# Substitutions in a minibinder against a DUF1893 domain

A helical tyrosine, with a leucine one turn along and lysines nearby, marks the binding site on this DUF1893 domain-containing protein from a Clostridiales bacterium. The binder is a 70-residue helical miniprotein.

Target sequence: MNKIMTDNMKKAVNKLDQGGYTLVVVNGEREYTSKLSGVSPLLDIIKNAPEVLSGACVADKIVGKAAAVLFVYSGVKEVYAKTVSSYAVLVLKKAGINLVYEKKVPYIKNRAGTDICPMEKLVLDIGDPKAGAAALLKAGSPRAEGLS

Starting binder: QGYLAELSEDEEEDELEFMIHVGERFLKTGSESLLRDAYDFAEEIKDNPELYARFLKIMKEVIKEYKKLQ

Predicted complex (target, then binder):
């Protein structure tokens, strides 16, 4: 499913491609970039600067259900995905998030290609984005107790 | 990227792989969330009558198999 690319999507995609990033967030005058794999940069933003994601436009290399759940939880408005899973499409469409993607795959596999990615497996059976986000925050947050 | 899937250039094969994956996960877990995913997917493909009919047939067999396992 493809929608018309917004100006913010074009900005985010250009920065993603030109900078070699895995994640770019554009929100008004704010920008955030990361080269980290997986959902860890999203989890860090949610914990430390959630306003960065609220109403934001996101360009992301790989969007599985885990990332999609975090986008819904965070109030992301627009997503461009280079690769998106069918599970993620269902989550984002149900939430009314504007999604553009280059390639759709059935699901996101682990690095070995032998099974579904572990973070995906964690949330596949969770229908509520709030519950899914809570599970991801618990599983992927080694520094949660470090907040003062 | 840590994933690699053998994807057919035929988008129909990708959709069938998704259908099968949802069904296999449901048989393993019994999750209501996966049934809801199946319903939402049916709404996505309803304008493709051939694919929709194949999906309904798959889901009918999945539900039948799940009941046998109970």
């Amino acid at each position: 499913m493809n929608k018309i690319m917004t100006d913010n999507m074009k900005k985010a995609v250009n920065k993603l491609d030109q900078g070699g990033y895995t994640l770019v967030v554009v929100n008004g005058e704010r920008e955030y970039t990361s080269k980290l794999s997986g959902v860890s940069p999203l989890l860090d933003i949610i914990k430390n600067a959630p306003e960065v994601l609220s109403g934001a436009c996101v360009a992301d290399k790989i969007v599985g259900k885990a990332a999609a759940v975090l986008f819904v939880y965070s109030g992301v408005k627009e997503v461009y995905a280079k690769t998106v899973s069918s599970y993620a499409v269902l989550v984002l469409k149900k939430a009314g998030i504007n999604l553009v993607y280059e390639k759709k795959v059935p699901y996101i596999k682990n690095r070995a290609g032998t099974d579904i990615c572990p973070m995906e497996k964690l949330v596949l059976d969770i229908g509520d984005p709030k519950a899914g986000a809570a599970a991801l925050l618990k599983a992927g947050s080694p520094r949660a107790e470090g907040l003062s | 990227q840590g994933y690699l899937a053998e994807l057919s250039e035929d988008e129909e094969e990708d959709e069938l792989e998704f259908m099968i994956h949802v069904g296999e996960r449901f048989l393993k877990t019994g999750s209501e969330s996966l049934l809801r995913d199946a319903y939402d997917f049916a709404e996505e493909i309803k304008d493709n009558p051939e694919l929709y009919a194949r999906f309904l047939k798959i889901m009918k067999e999945v539900i039948k198999e799940y009941k046998k396992l109970q």

All structures and effects described here are computational predictions about the interface, not measurements.

The binder's first helix lies against target Y87, P106 and Y107, while its second passes target L90, K93 and K94. Substituted residues always belong to the binder. Each variant is compared with the baseline, the best design up to that point, and its substitutions are carried forward only where stated.

## 1. E17->M and E44->W

E17, in helix 1, packs against target P106 and Y107 and hydrogen-bonds to Y107, while E44, in helix 2, forms a salt bridge with target K93. The variant scores far below the baseline. M17 keeps only P106, and W44 turns to target S86, V89, L90 and K104. The added hydrophobic surface apparently cannot make up for the lost polar contacts, although neither substitution is isolated.

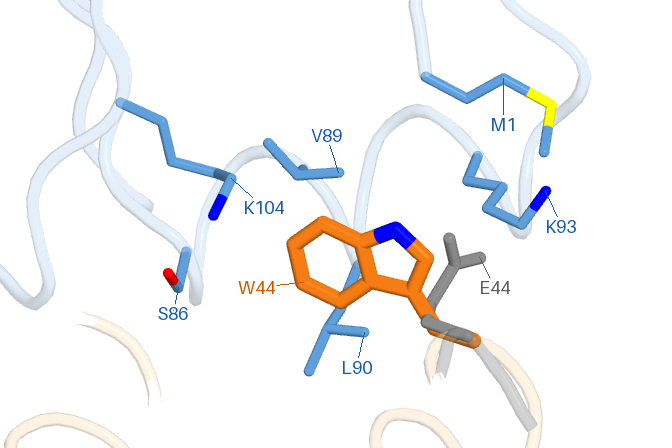
E44->W near target S86, V89, L90, K93 and K104, with the old side chain gray, the new one orange and target residues blue. In every panel, a dashed line is a polar contact in that particular model; a bond that most other predictions lack is treated as absent in the text.

## 2. E44->Q

Here the glutamate that packs and pairs with target K93 becomes its neutral amide. Predicted binding is unchanged. Q44 lies against target L90 and K93 without a salt bridge, and binder D40 pairs with target K94. The charge at position 44 seems dispensable when a similar shape remains.

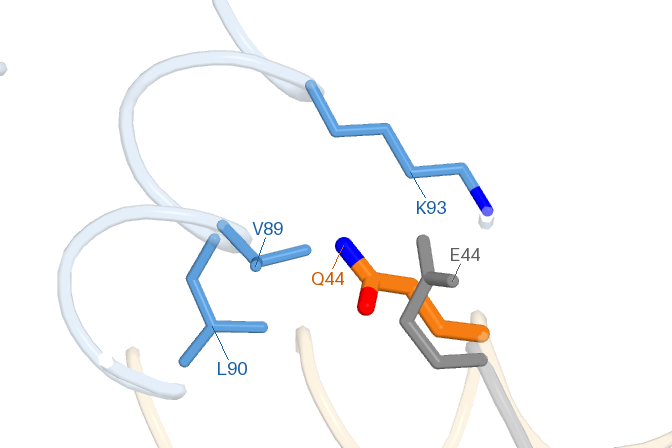
E44->Q beside target V89, L90 and K93.

## 3. E15->D and E44->K

E15, in helix 1, forms a salt bridge with target K104, as E44 does with target K93. The predicted effect is negative. D15 preserves its bridge and binder E11 adds another to K104, but K44 leaves K93 and brings positive charge close to K104. Repulsion is a plausible cause, though the shorter D15 may contribute.

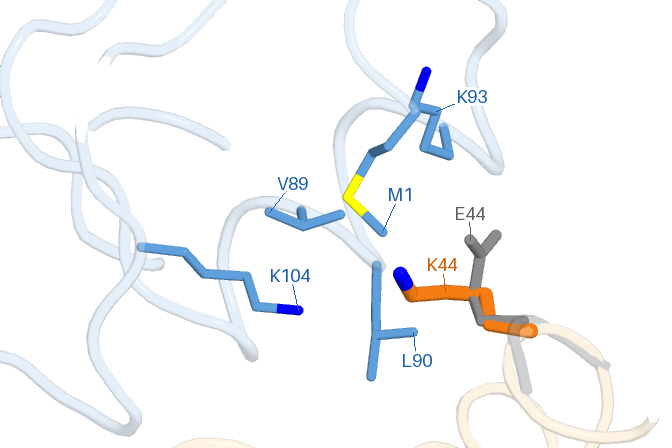
E44->K with target V89, L90, K93 and K104.

## 4. L4->F and F18->Q

L4 lies in the N-terminal loop without steady target contact, whereas F18, in helix 1, rests against target S86, Y87, L90 and P106. The result is a large predicted loss, and the binder cannot be placed reliably. A polar amide probably fills this largely hydrophobic patch poorly, but an effect of F4 cannot be excluded.

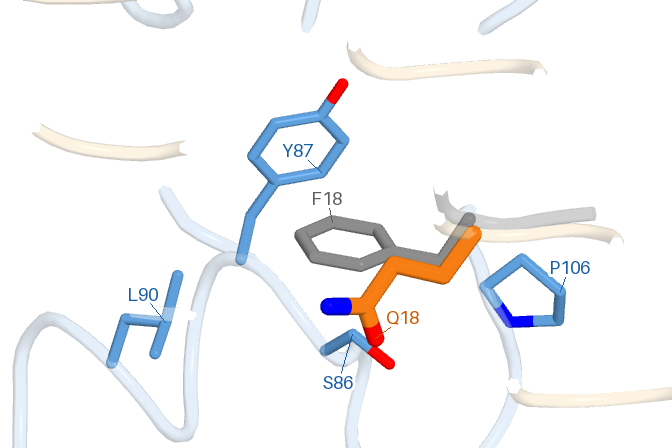
F18->Q, laid onto the earlier design's pose, with target S86, Y87, L90 and P106.

## 5. L7->F and E17->V

Loop residue L7 has no stable partner on the target, and E17 touches target P106 and Y107, hydrogen-bonding to the latter. The variant scores level with the baseline. V17 retains only P106, while F7 settles against target V105, P106, Y107 and K109. The new packing may offset the lost hydrogen bond, or both may matter little.

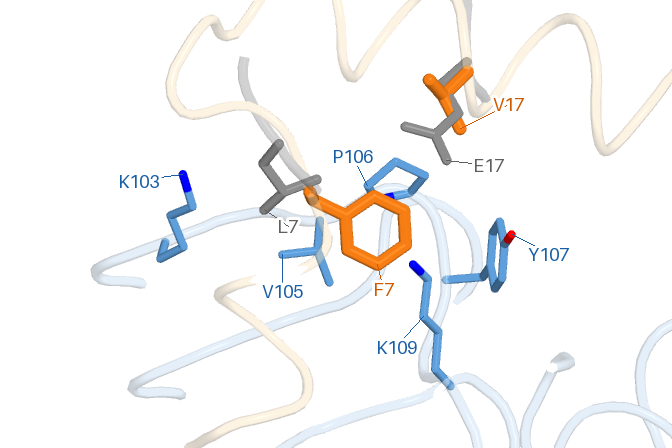
L7->F and E17->V near target V105, P106, Y107 and K109.

## 6. V22->F and D37->W

V22, in helix 1, touches target Y87, and D37, in helix 2, touches target L90. Predicted binding is sharply reduced, with no dependable model of the complex. Two large rings may overcrowd the space around this target helix, though either could be responsible alone.

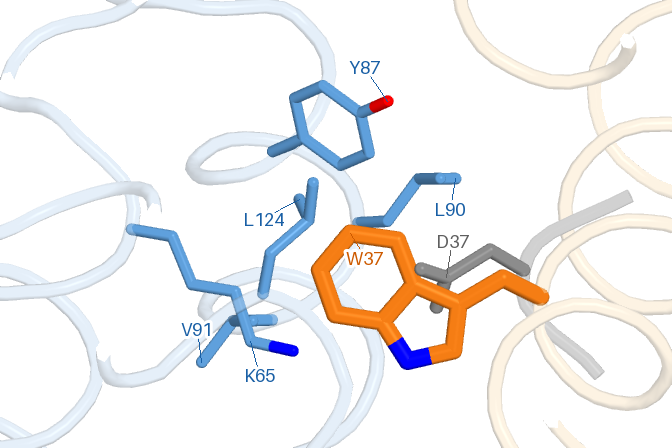
D37->W with target K65, Y87, L90, V91 and L124.

## 7. L4->I

L4, which makes no lasting contact with the target, is exchanged for its isomer. The predicted effect is neutral. I4 likewise stays clear of the interface, and the bridge from binder D40 to target K94 reappears without evident benefit.

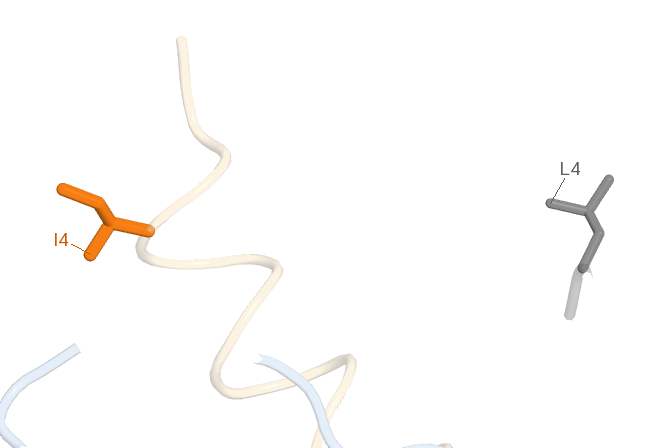
L4->I with the old binder laid onto the new pose and no target residue close enough to draw.

## 8. D14->S and H21->S

In helix 1, D14 rests on target P106, while H21 packs against target Y87 and Y107 and hydrogen-bonds to Y87. There is no appreciable predicted gain or loss. S14 only grazes target K104, V105 and P106, but S21 keeps both tyrosine contacts and the hydrogen bond. The binder backbone at V22 also bonds to Y87. A small polar side chain thus appears sufficient at position 21.

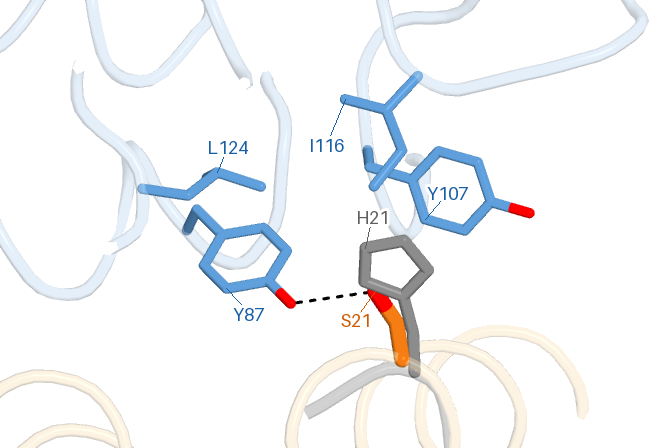
H21->S among target Y87, Y107, I116 and L124.

## 9. E15->P

Proline replaces the helix 1 glutamate that bridges to target K104. This variant scores below the baseline. P15 has no steady contact and the binder shifts, separating its E17 from target Y107 and its F18 from target L90. New contacts, including a bridge from binder D37 to target K65, do not compensate. Both the missing charge and proline's tendency to distort helices could be at work.

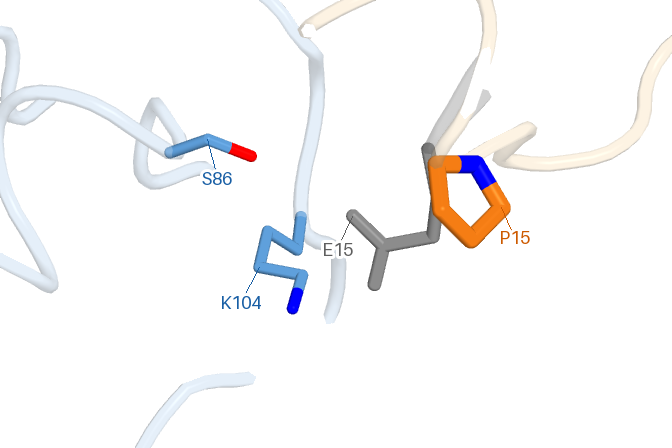
E15->P beside target S86 and K104.

## 10. E15->Q and E44->A

E15 and E44 pair with target K104 and K93, respectively. Replacing both gives a predicted loss. Neither Q15 nor A44 holds on to the target, and the binder again moves. Since E44->Q is tolerated, the cost probably comes from the lost charge at position 15, the lost packing at 44, or both.

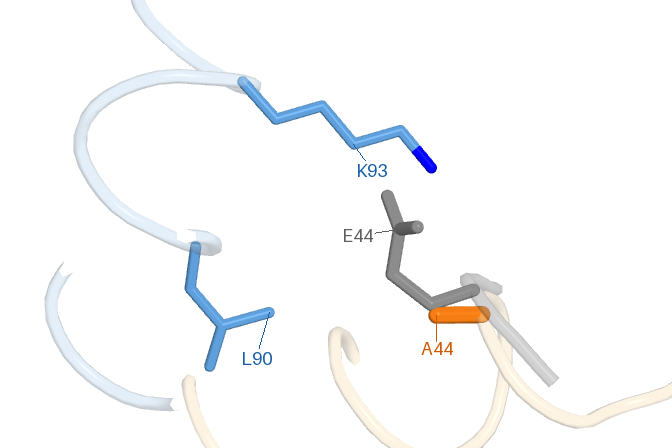
E44->A beside target L90 and K93.

## 11. V22->L

V22, which lies against target Y87, is lengthened by one carbon. Predicted binding is improved, and this variant becomes the baseline. The backbone of L22 hydrogen-bonds to Y87, and binder D40 pairs with target K94. Both contacts also occur in neutral variant 8, so they do not fully explain the gain. Leucine's greater helix propensity may help.

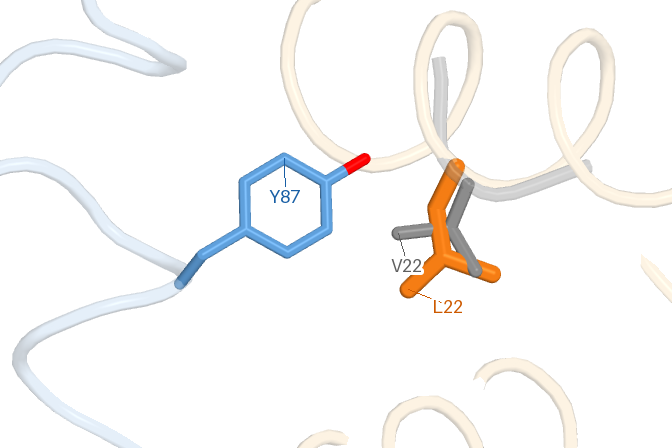
V22->L next to target Y87.

## 12. D14->Q and F18->G

In the new baseline, D14 touches target P106, and F18 contacts target S86, Y87 and P106. The predicted effect is strongly negative, leaving the binder's position uncertain. Glycine removes the ring and tends to weaken helices. With serine tolerated at position 14 in variant 8, F18->G is the likelier cause.

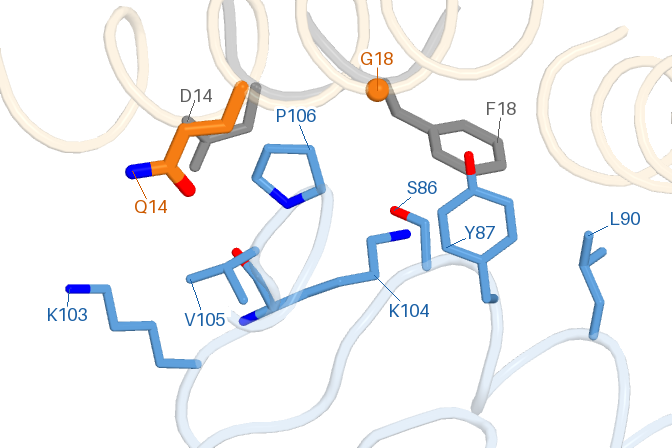
F18->G and D14->Q with target S86, Y87, L90, K104 and P106.

## 13. D37->G

D37 packs against target L90 from helix 2. Without its side chain, predicted binding is reduced. G37 scarcely reaches L90, although binder L22 now packs on target Y87 and binder T29 hydrogen-bonds to target D125. Poorer packing and a more flexible helix are both reasonable explanations.

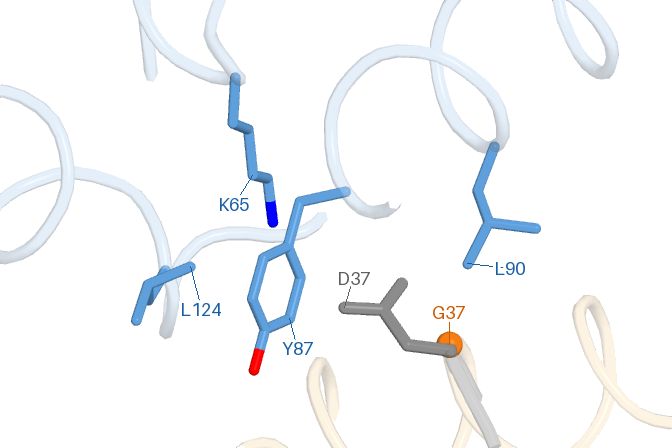
D37->G near target K65, Y87, L90 and L124.

## 14. H21->F

H21 contacts target Y87 and Y107 and hydrogen-bonds to Y87. Phenylalanine here scores far below the baseline. F21 packs against target Y107, I116 and L124, but the bonds to Y87 from both this side chain and the L22 backbone disappear. Contacts around target D125 also rearrange. Given that serine is tolerated, this position seems to need a hydrogen-bonding group more than a ring.

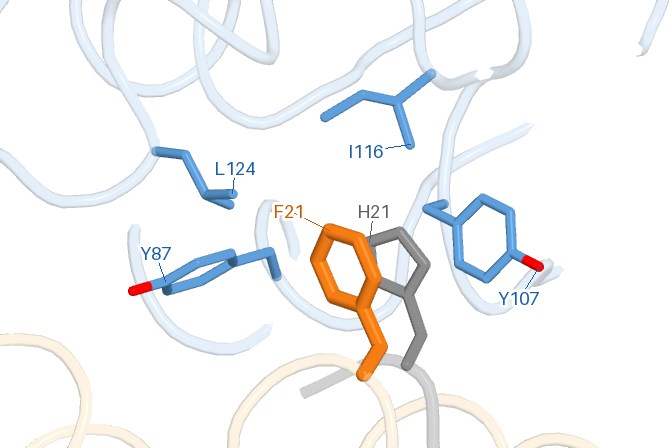
H21->F among target Y87, Y107, I116 and L124.

## 15. R25->T and R36->E

R25, in helix 1, packs on target L124 and bridges to target D125, but sits close to target K121. R36, in helix 2, faces another like charge, target K94. The pair of substitutions yields a predicted gain and is carried forward. T25 retains L124, and E36 forms a salt bridge with K94. Binder S31 and S33 now hydrogen-bond to the D125 backbone, with S33 giving up its bond to target G127. Relief of repulsion plausibly outweighs the lost R25 bridge, but the two contributions cannot be separated.

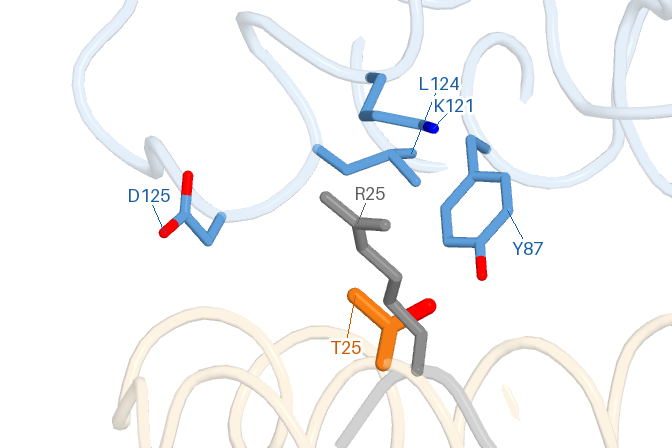
R25->T with target Y87, K121, L124 and D125.

## 16. F18->G and D40->I

F18 lies against target S86, Y87 and P106, and D40, in helix 2, pairs with target K94. A large predicted loss follows, and no reliable binding arrangement emerges. Isoleucine cannot form the salt bridge, but the resemblance to variants 4 and 12 points mainly to the missing F18 ring.

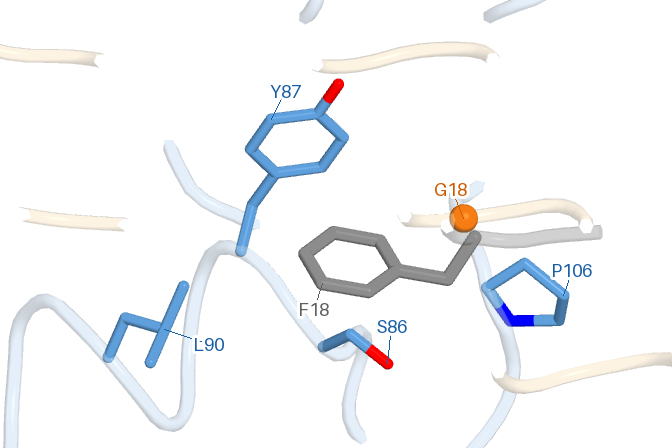
F18->G with target S86, Y87, L90 and P106.

## What the predictions favor

The best design is variant 15, carrying V22->L, R25->T and R36->E. It scores far above the starting binder, and its interface is modelled with confidence.

Final binder: QGYLAELSEDEEEDELEFMIHLGETFLKTGSESLLEDAYDFAEEIKDNPELYARFLKIMKEVIKEYKKLQ

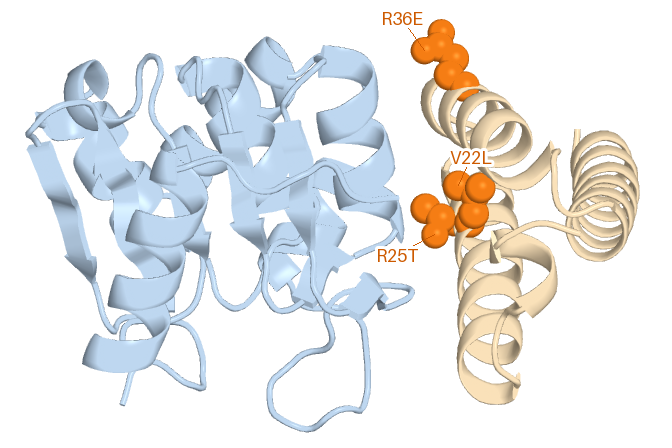
The final complex, with the target pale blue, the binder pale orange and side chains that differ from the start as orange spheres.

Around target Y87 and P106, the predictions favor an aromatic ring at binder position 18. Every variant lacking it loses a reliable placement, although each carries a second substitution. Position 21 suits a polar side chain that can hydrogen-bond to Y87, such as histidine or serine, and leucine is preferred to valine at 22. Position 37 benefits from a side chain that reaches target L90.

The target's lysines favor acidic or neutral neighbors: an acid at binder position 15 for K104, glutamate at 36 for K94, and glutamate or glutamine at 44 for K93. Threonine at 25 keeps contact with target L124 without placing positive charge near K121.

The predictions argue against positive charges beside these lysines, glycine or proline at the helical contact positions tested, and large rings in place of polar contacts, most clearly at position 21.